Target, a DUF2141 domain-containing protein from a Saprospiraceae bacterium: MVKTHIGYWIAKIYLLTHLLCLQDGSGMIDIHCSGIQQPAKGIMIIYLYDDPAAWGNKERYFRMYKFNLSAIPNTNFQLENLPFGTYAIRMLIDLNENGDVDYNLIGQSDEQIGYSNNPIKIFSKPTFRDARFALVKERLDLTIEMK

Starting minibinder: QPPYRLVAVIYDSNRGGRPRESLQLEDPDGVIRTVEVIETDDDDVLYYVIDGVLREIRRRDLLSA

All structures and binding effects described here are computed predictions, not measurements.

## Design 1: Binder position 11

What does Y11F do to the starting binder? Predicted binding is essentially unchanged, so the starting sequence remains the template, the best design so far. Like tyrosine, phenylalanine rests against the target's Tyr61, Met64 and Lys66 and keeps a backbone hydrogen bond with Met64. The two differ only by a hydroxyl group, which appears dispensable here.

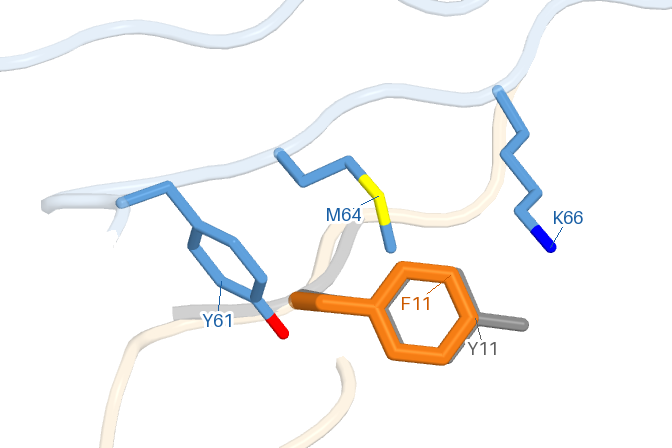
Y11F beside target Tyr61, Met64 and Lys66, with the old side chain gray, the new one orange and target residues blue, and the old binder laid onto the new pose. Only one of the repeated predictions is pictured each time, with dashes for its possible hydrogen bonds; the text counts only contacts that most of the models share.

## Design 2: Along the first strand

How does the template respond to V9A and Y11E? The pair is predicted to weaken binding and is dropped. Binder Ala9 preserves valine's backbone hydrogen bond with target Lys66. Glu11 adds a hydrogen bond to target Tyr61 but gives up the ring's contact with Lys66. A small, charged group may cover this patch less well than an aromatic ring, although V9A could share the cost.

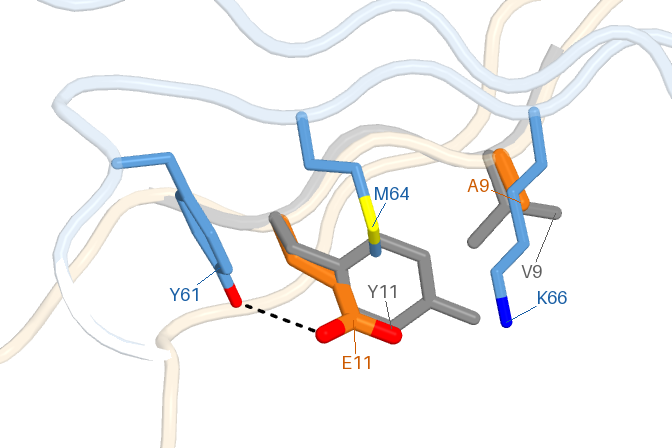
Y11E and V9A with target Tyr61, Met64 and Lys66.

## Design 3: Moving charges

What follows from D12V together with I32R? Predicted binding is stronger, and this design becomes the template. Binder Val12 still lies against target Arg63, without the salt bridge that aspartate made, while binder Ile10 loses its contact with that arginine.

At binder position 32, isoleucine leaned on target Glu80, whereas the longer arginine hydrogen-bonds to the backbone of target Asn76. Binder Thr34 also gains a hydrogen bond to Glu80. Polar partners may suit this part of the target better, but neither substitution can be credited alone.

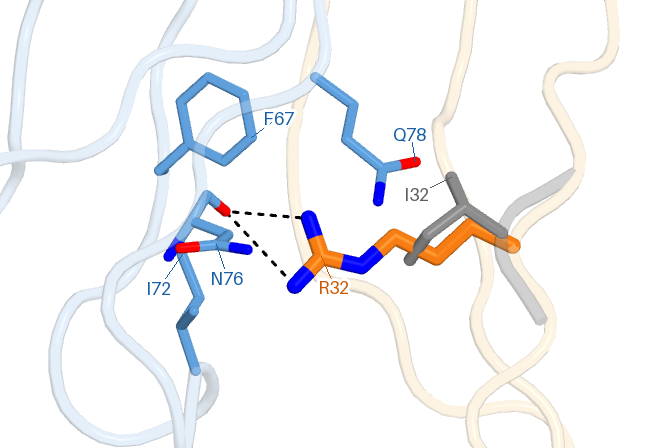
I32R with target Phe67, Ile72, Asn76 and Gln78, the old binder laid onto the new pose.

## Design 4: Third strand and terminal loop

What happens with T34L and L62K? By the model, the binder is much less likely to bind, and the template stays. Leucine cannot make Thr34's hydrogen bond to target Glu80 and only grazes Asn81. Binder Gln24 and Arg32 also lose their bonds to the target backbone, though Ser13 gains one at target Tyr61. Binder position 62 has no lasting target contact either way. Disruption of the polar contacts around Glu80 may explain part of the loss.

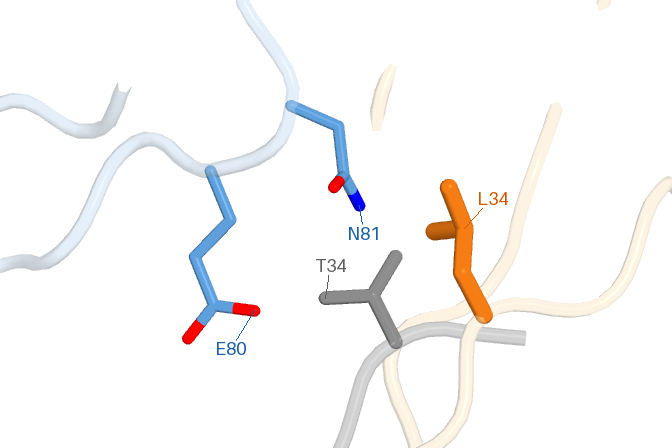
T34L near target Glu80 and Asn81.

## Design 5: Replacing leucines

How do L54Q and L63I fare? They are predicted to weaken binding, so neither is kept. Binder Leu63 nestles against the target's Ile43, Lys66 and Asn68, but isoleucine makes no sustained contact there. It is equally hydrophobic, yet branches closer to the backbone, which may spoil the fit. Binder position 54 is out of contact before and after, though glutamine there could affect the fold.

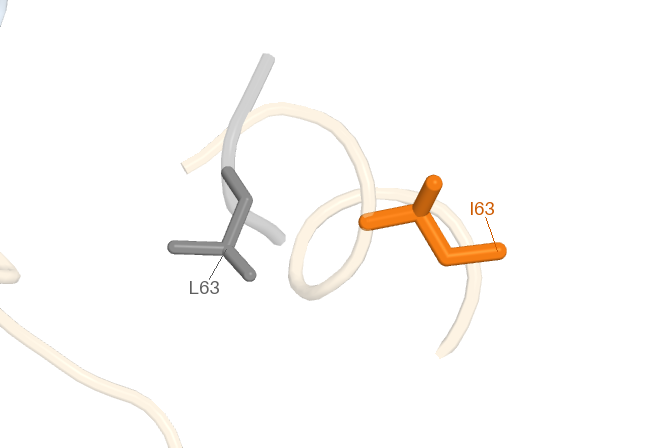
L63I, with the old binder laid onto the new pose and no target residue close enough to be drawn.

## Design 6: Second and third strands

What is the effect of E26K with T34N? Predicted binding is weaker, and the template is retained. Binder Glu26 only brushes target Pro73, and lysine is similarly peripheral beside Ala71 and Pro73. Binder Asn34 skims target Glu80 and Asn81 without reproducing threonine's hydrogen bond. Polarity alone seems insufficient to make that bond, although the charge reversal at position 26 may also matter.

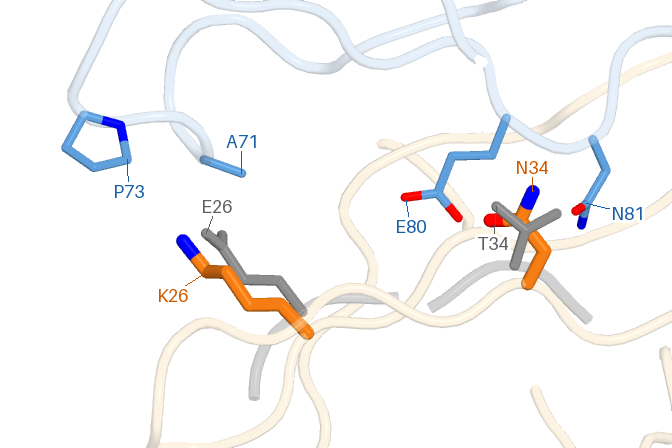
E26K and T34N with target Ala71, Pro73, Glu80 and Asn81.

## Design 7: The terminal loop

Do R59V and L62K change anything? The model makes this design less likely to bind, and it is set aside. Neither binder position holds a persistent target contact, before or after. Binder Ser64 loses its backbone hydrogen bond to target Asn68, but other designs lose that bond at no apparent cost. The contacts do not explain this result.

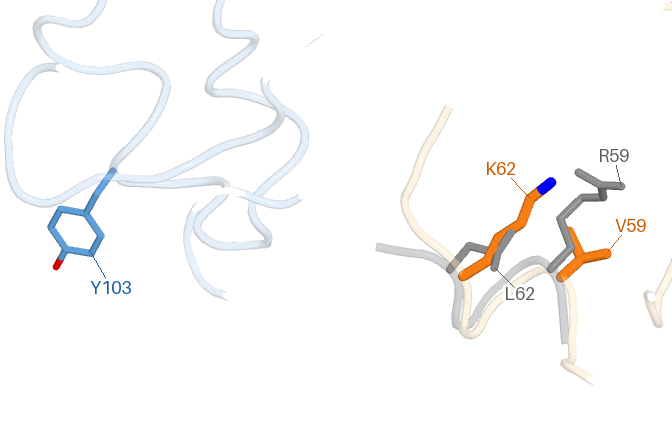
L62K and R59V with target Tyr103.

## Design 8: First and third strands

What comes of combining I10Y and E36L? Predicted binding is far weaker, so both are discarded. Binder Ile10 sits against target Tyr65, and the larger tyrosine touches Arg63 as well. Binder position 36 stays clear of the target with either side chain. The contacts offer no explanation for so large a drop, and they show that touching more of the target does not guarantee a better prediction.

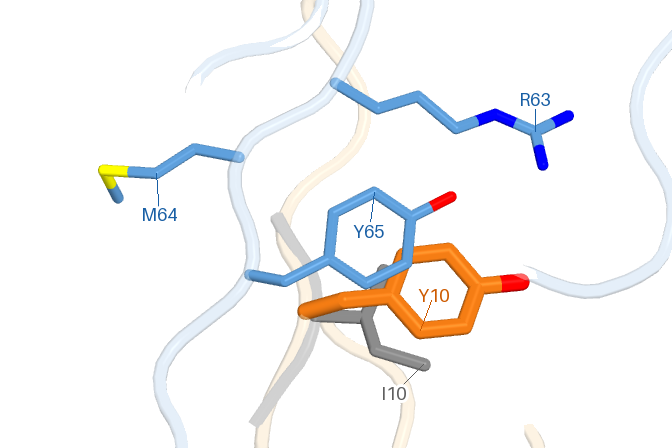
I10Y beside target Arg63, Met64 and Tyr65.

## Design 9: Binder positions 26 and 63

How does the template take E26F and L63E? These substitutions are predicted to weaken binding and are not adopted. Binder Phe26 loses glutamate's faint contact with target Pro73, and Arg32 switches its hydrogen bond from target Asn76 to Gln78. Binder Glu63 abandons leucine's contacts with target Ile43, Lys66 and Asn68. Despite the nearby lysine, this site seems to favor a well-shaped nonpolar group over an acid, though E26F prevents a clean comparison.

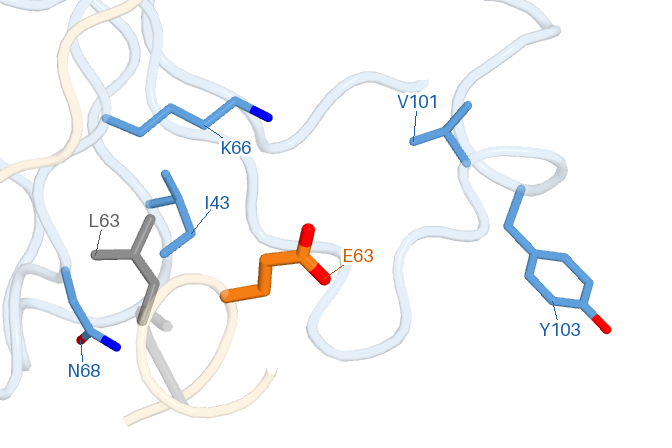
L63E with target Ile43, Lys66, Asn68, Val101 and Tyr103.

## Design 10: Binder positions 13 and 32

Where do S13G and R32I lead? Predicted binding is weaker, leaving the template in place. Binder Gly13 keeps serine's backbone hydrogen bond with target Phe62 but no longer nestles against that residue. Binder Ile32 cannot make arginine's bond to target Asn76 and only glances off Gln78 and Glu80. This fits a useful role for Arg32, but glycine's extra flexibility could also be responsible.

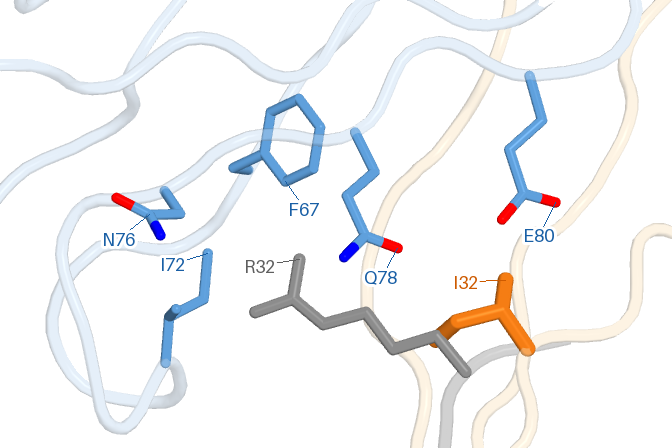
R32I with target Phe67, Ile72, Asn76, Gln78 and Glu80.

## Design 11: Near the chain ends

What do R5Y and L62E bring? The binder is less likely to bind, by the model, and the pair is dropped. Binder Arg5 lightly touches target Ala71 in the template, whereas tyrosine finds no regular partner. Binder position 62 remains out of contact. So small a change at the interface leaves the outcome largely unexplained.

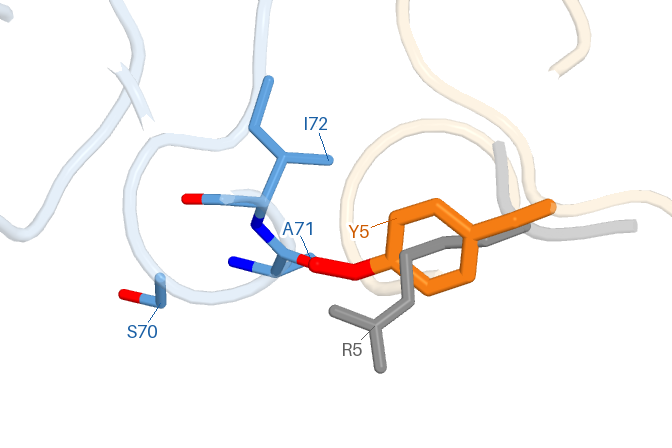
R5Y near target Ser70, Ala71 and Ile72.

## Design 12: Binder position 63

What does L63F do on its own? Predicted binding stays about level, and the template keeps Leu63. Phenylalanine preserves the contacts with target Ile43, Lys66 and Asn68 and adds a backbone hydrogen bond to Asn68. Meanwhile, binder Ser64 loses its bond to Asn68, and Arg32 its bond to target Asn76. Leucine and phenylalanine both branch farther from the backbone than isoleucine does, which may be why both fit.

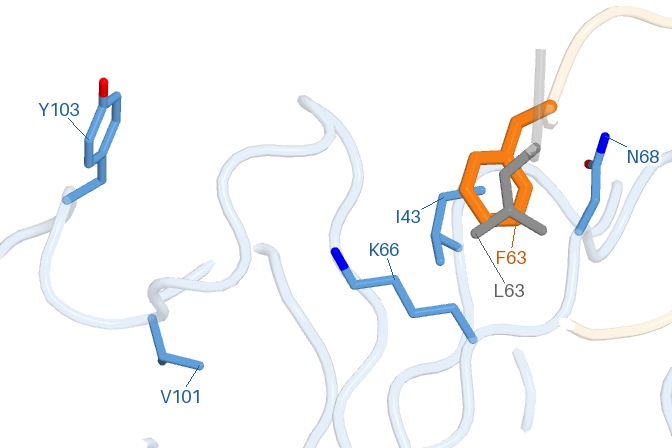
L63F with target Ile43, Lys66, Asn68, Val101 and Tyr103.

## Design 13: Binder positions 24 and 62

How do Q24L and L62Y compare with the template? They leave predicted binding much the same and are not carried forward. Binder Leu24 gives up glutamine's hydrogen bond to the backbone of target Gln78 and just grazes Phe67, while Tyr62, like leucine, stays off the target.

Binder Arg32, Thr34 and Ser64 lose their hydrogen bonds too, and Ser13 gains one to the backbone of target Tyr61. The contacts do not explain the even result, which suggests that none of the lost bonds is indispensable.

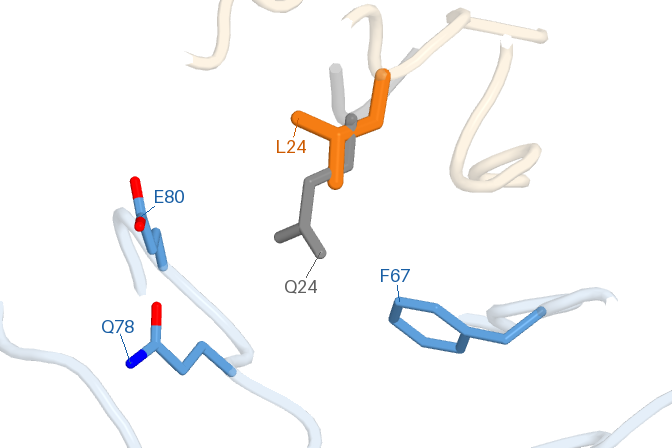
Q24L with target Phe67, Gln78 and Glu80.

## Design 14: The loop after the first strand

What happens with S13P alone? It is predicted to strengthen binding and joins D12V and I32R in the new template. Binder Ser13 touched target Phe62 and shared a backbone hydrogen bond with it, whereas proline rests against target Tyr61. Binder Ser64 loses its bond to target Asn68.

Proline has no backbone NH to donate, but its ring sits well against aromatic side chains and restricts the backbone. That packing, a stiffer loop or both may outweigh the lost bonds.

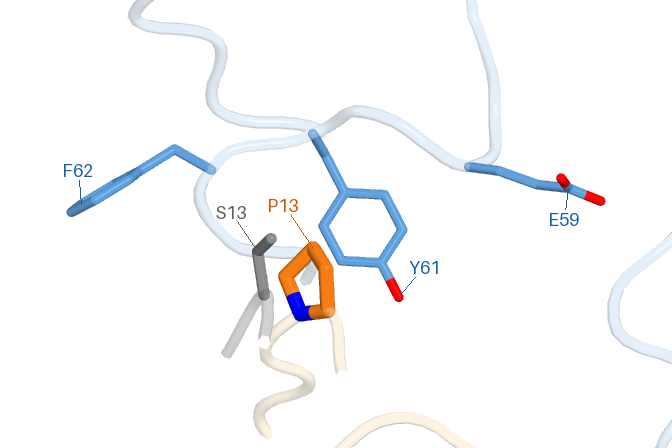
S13P beside target Glu59, Tyr61 and Phe62.

## Design 15: Binder positions 8 and 12

What do A8L and V12E do to this template? Predicted binding is weaker, so neither stays. Binder Glu12 adds a salt bridge to valine's simple contact with target Arg63. At binder position 8, alanine touched target Phe67, but leucine meets Tyr65 instead.

Contacts shift elsewhere too: binder Arg5 trades its hydrogen bond to target Ala71 for contact with Ile72, and binder Val7 and Arg32 come away from target Ile72 and Gln78, respectively. The bulkier leucine may disturb the fit, and the salt bridge does not rescue the pair.

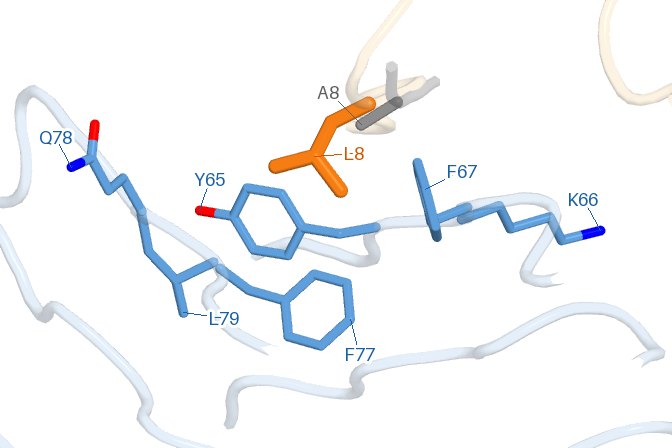
A8L with target Tyr65, Lys66, Phe67, Phe77, Gln78 and Leu79.

## Design 16: Adding acids

How does the binder fare with Y11D and R32E? The model finds it far less likely to bind, and the template stands. Like the earlier glutamate, binder Asp11 hydrogen-bonds to target Tyr61 but loses contact with Lys66. Binder Glu32 forfeits arginine's contacts with target Asn76 and Gln78 and brings a negative charge close to Glu80, which loses its bond with binder Thr34. Charge repulsion and the missing aromatic ring plausibly both contribute.

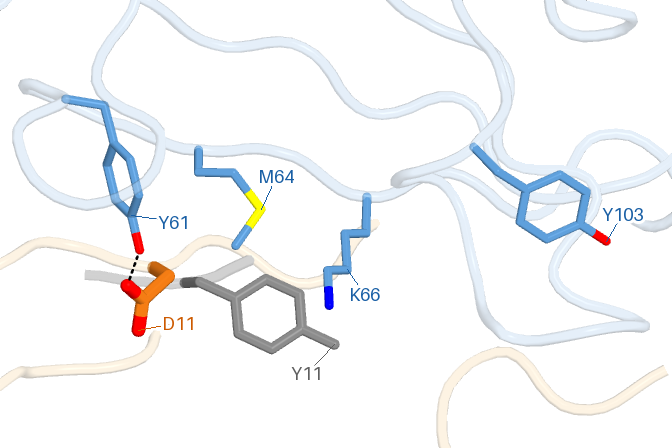
Y11D with target Tyr61, Met64, Lys66 and Tyr103.

## Design 17: Binder positions 12 and 34

What results from V12D with T34Q? The combination is predicted to weaken binding and is left behind. Binder Asp12 restores the original salt bridge with target Arg63, and Ile10 regains its contact there. Binder Gln34 only brushes target Glu80 and Asn81, without threonine's hydrogen bond. Either substitution could be responsible, but the salt bridge again brings no net gain, perhaps because pairing charges means stripping water from them.

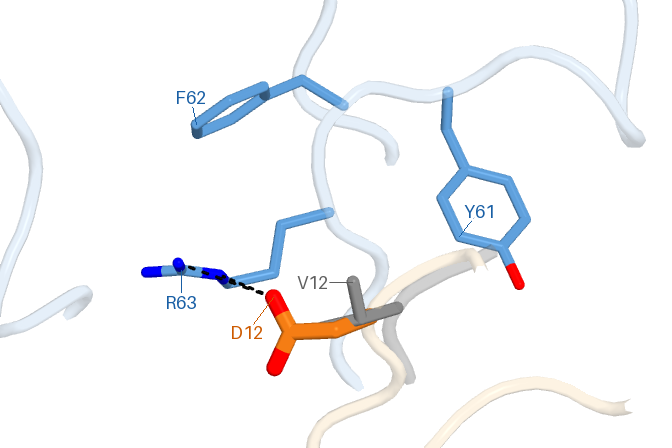
V12D with target Tyr61, Phe62 and Arg63.

## Design 18: Binder positions 8 and 24

What about A8L paired with Q24N? Predicted binding is weaker, and the template is unchanged. This time binder Leu8 keeps alanine's contact with target Phe67. Asn24, shorter than glutamine, misses the backbone of target Gln78 and merely skims Glu80. Binder Arg5 and Thr34 lose their hydrogen bonds to target Ala71 and Glu80. Since Gln24's bond was lost without apparent cost in design 13, suspicion leans toward A8L, though it is never tested alone.

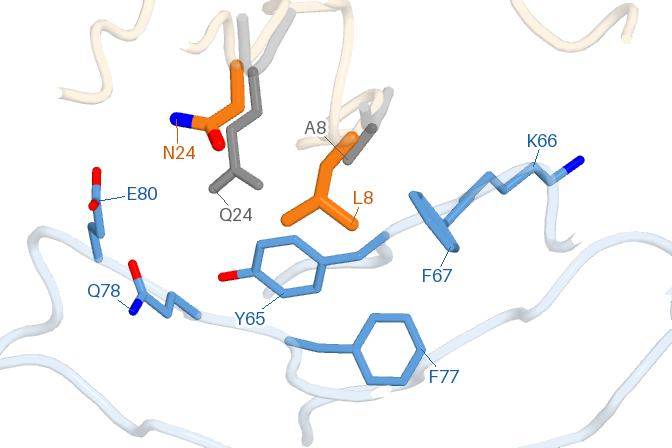
A8L and Q24N with target Tyr65, Lys66, Phe67, Phe77, Gln78 and Glu80.

## Design 19: Binder positions 9 and 18

What is the outcome of V9M and R18D? This design is less likely to bind, by the model, and is not kept. Binder Met9 retains the backbone hydrogen bond with target Lys66, and position 18 has no stable target contact in either form. Binder Val7 shifts from target Ile72 to Phe67, while Gln24 gains a bond to target Glu80. These contacts give no clear cause. Valine favors strands more than methionine or alanine does, so it may help hold the binder's shape.

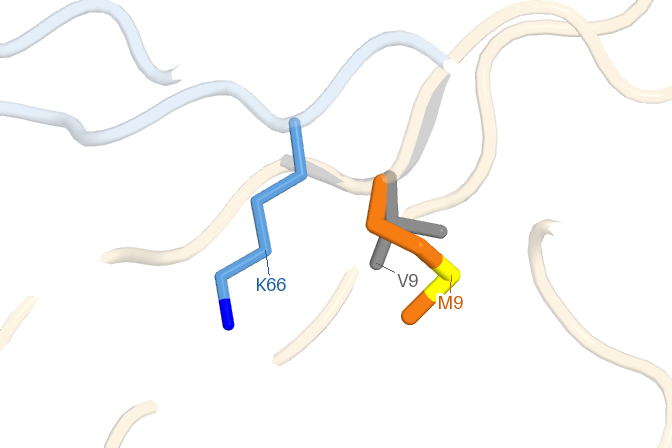
V9M beside target Lys66, the old binder laid onto the new pose.

## The resulting binder

The best design overall is design 14, carrying D12V, S13P and I32R. Its predicted binding is far stronger than the starting binder's, and its interface is modelled with confidence.

Final sequence: QPPYRLVAVIYVPNRGGRPRESLQLEDPDGVRRTVEVIETDDDDVLYYVIDGVLREIRRRDLLSA

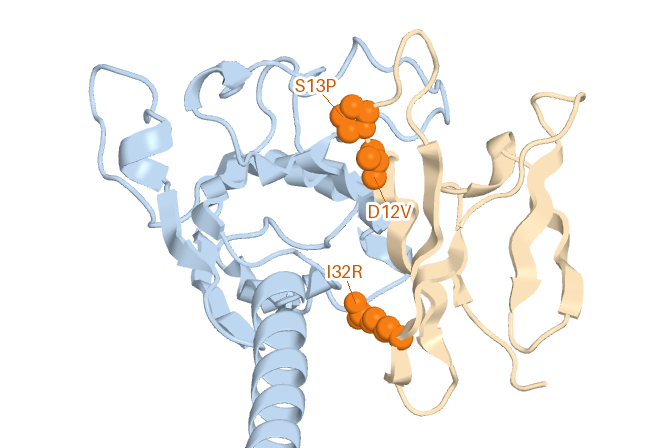
The whole final complex, with the target pale blue, the binder pale orange and the side chains that differ from the start as orange spheres.

## What this target wants

The predictions favor a binder strand running alongside the target's, with backbone hydrogen bonds from binder positions 9 and 11 to target Lys66 and Met64. Position 11 suits an aromatic ring, tyrosine or phenylalanine, across target Tyr61, Met64 and Lys66. Proline at position 13, against target Tyr61, is the only predicted gain traced to a single substitution. The favored strand also has valine at positions 9 and 12, a small alanine at 8 against target Phe67, and isoleucine at 10 against target Tyr65.

Toward target Asn76, Gln78 and Glu80, the predictions favor binder Arg32 and Thr34 as polar partners, although their hydrogen bonds can be lost without evident cost. Binder position 24 tolerates leucine in place of glutamine, at least alongside L62Y. Position 63 suits leucine or phenylalanine, lying by target Ile43, Lys66 and Asn68.

The predictions disfavor designs with acids at binder positions 11, 12, 32 or 63, isoleucine at 63, bulkier residues at 8 or 10, or leucine, asparagine or glutamine at 34. Each of these warnings comes from paired substitutions, so it is less certain than a result from a single change.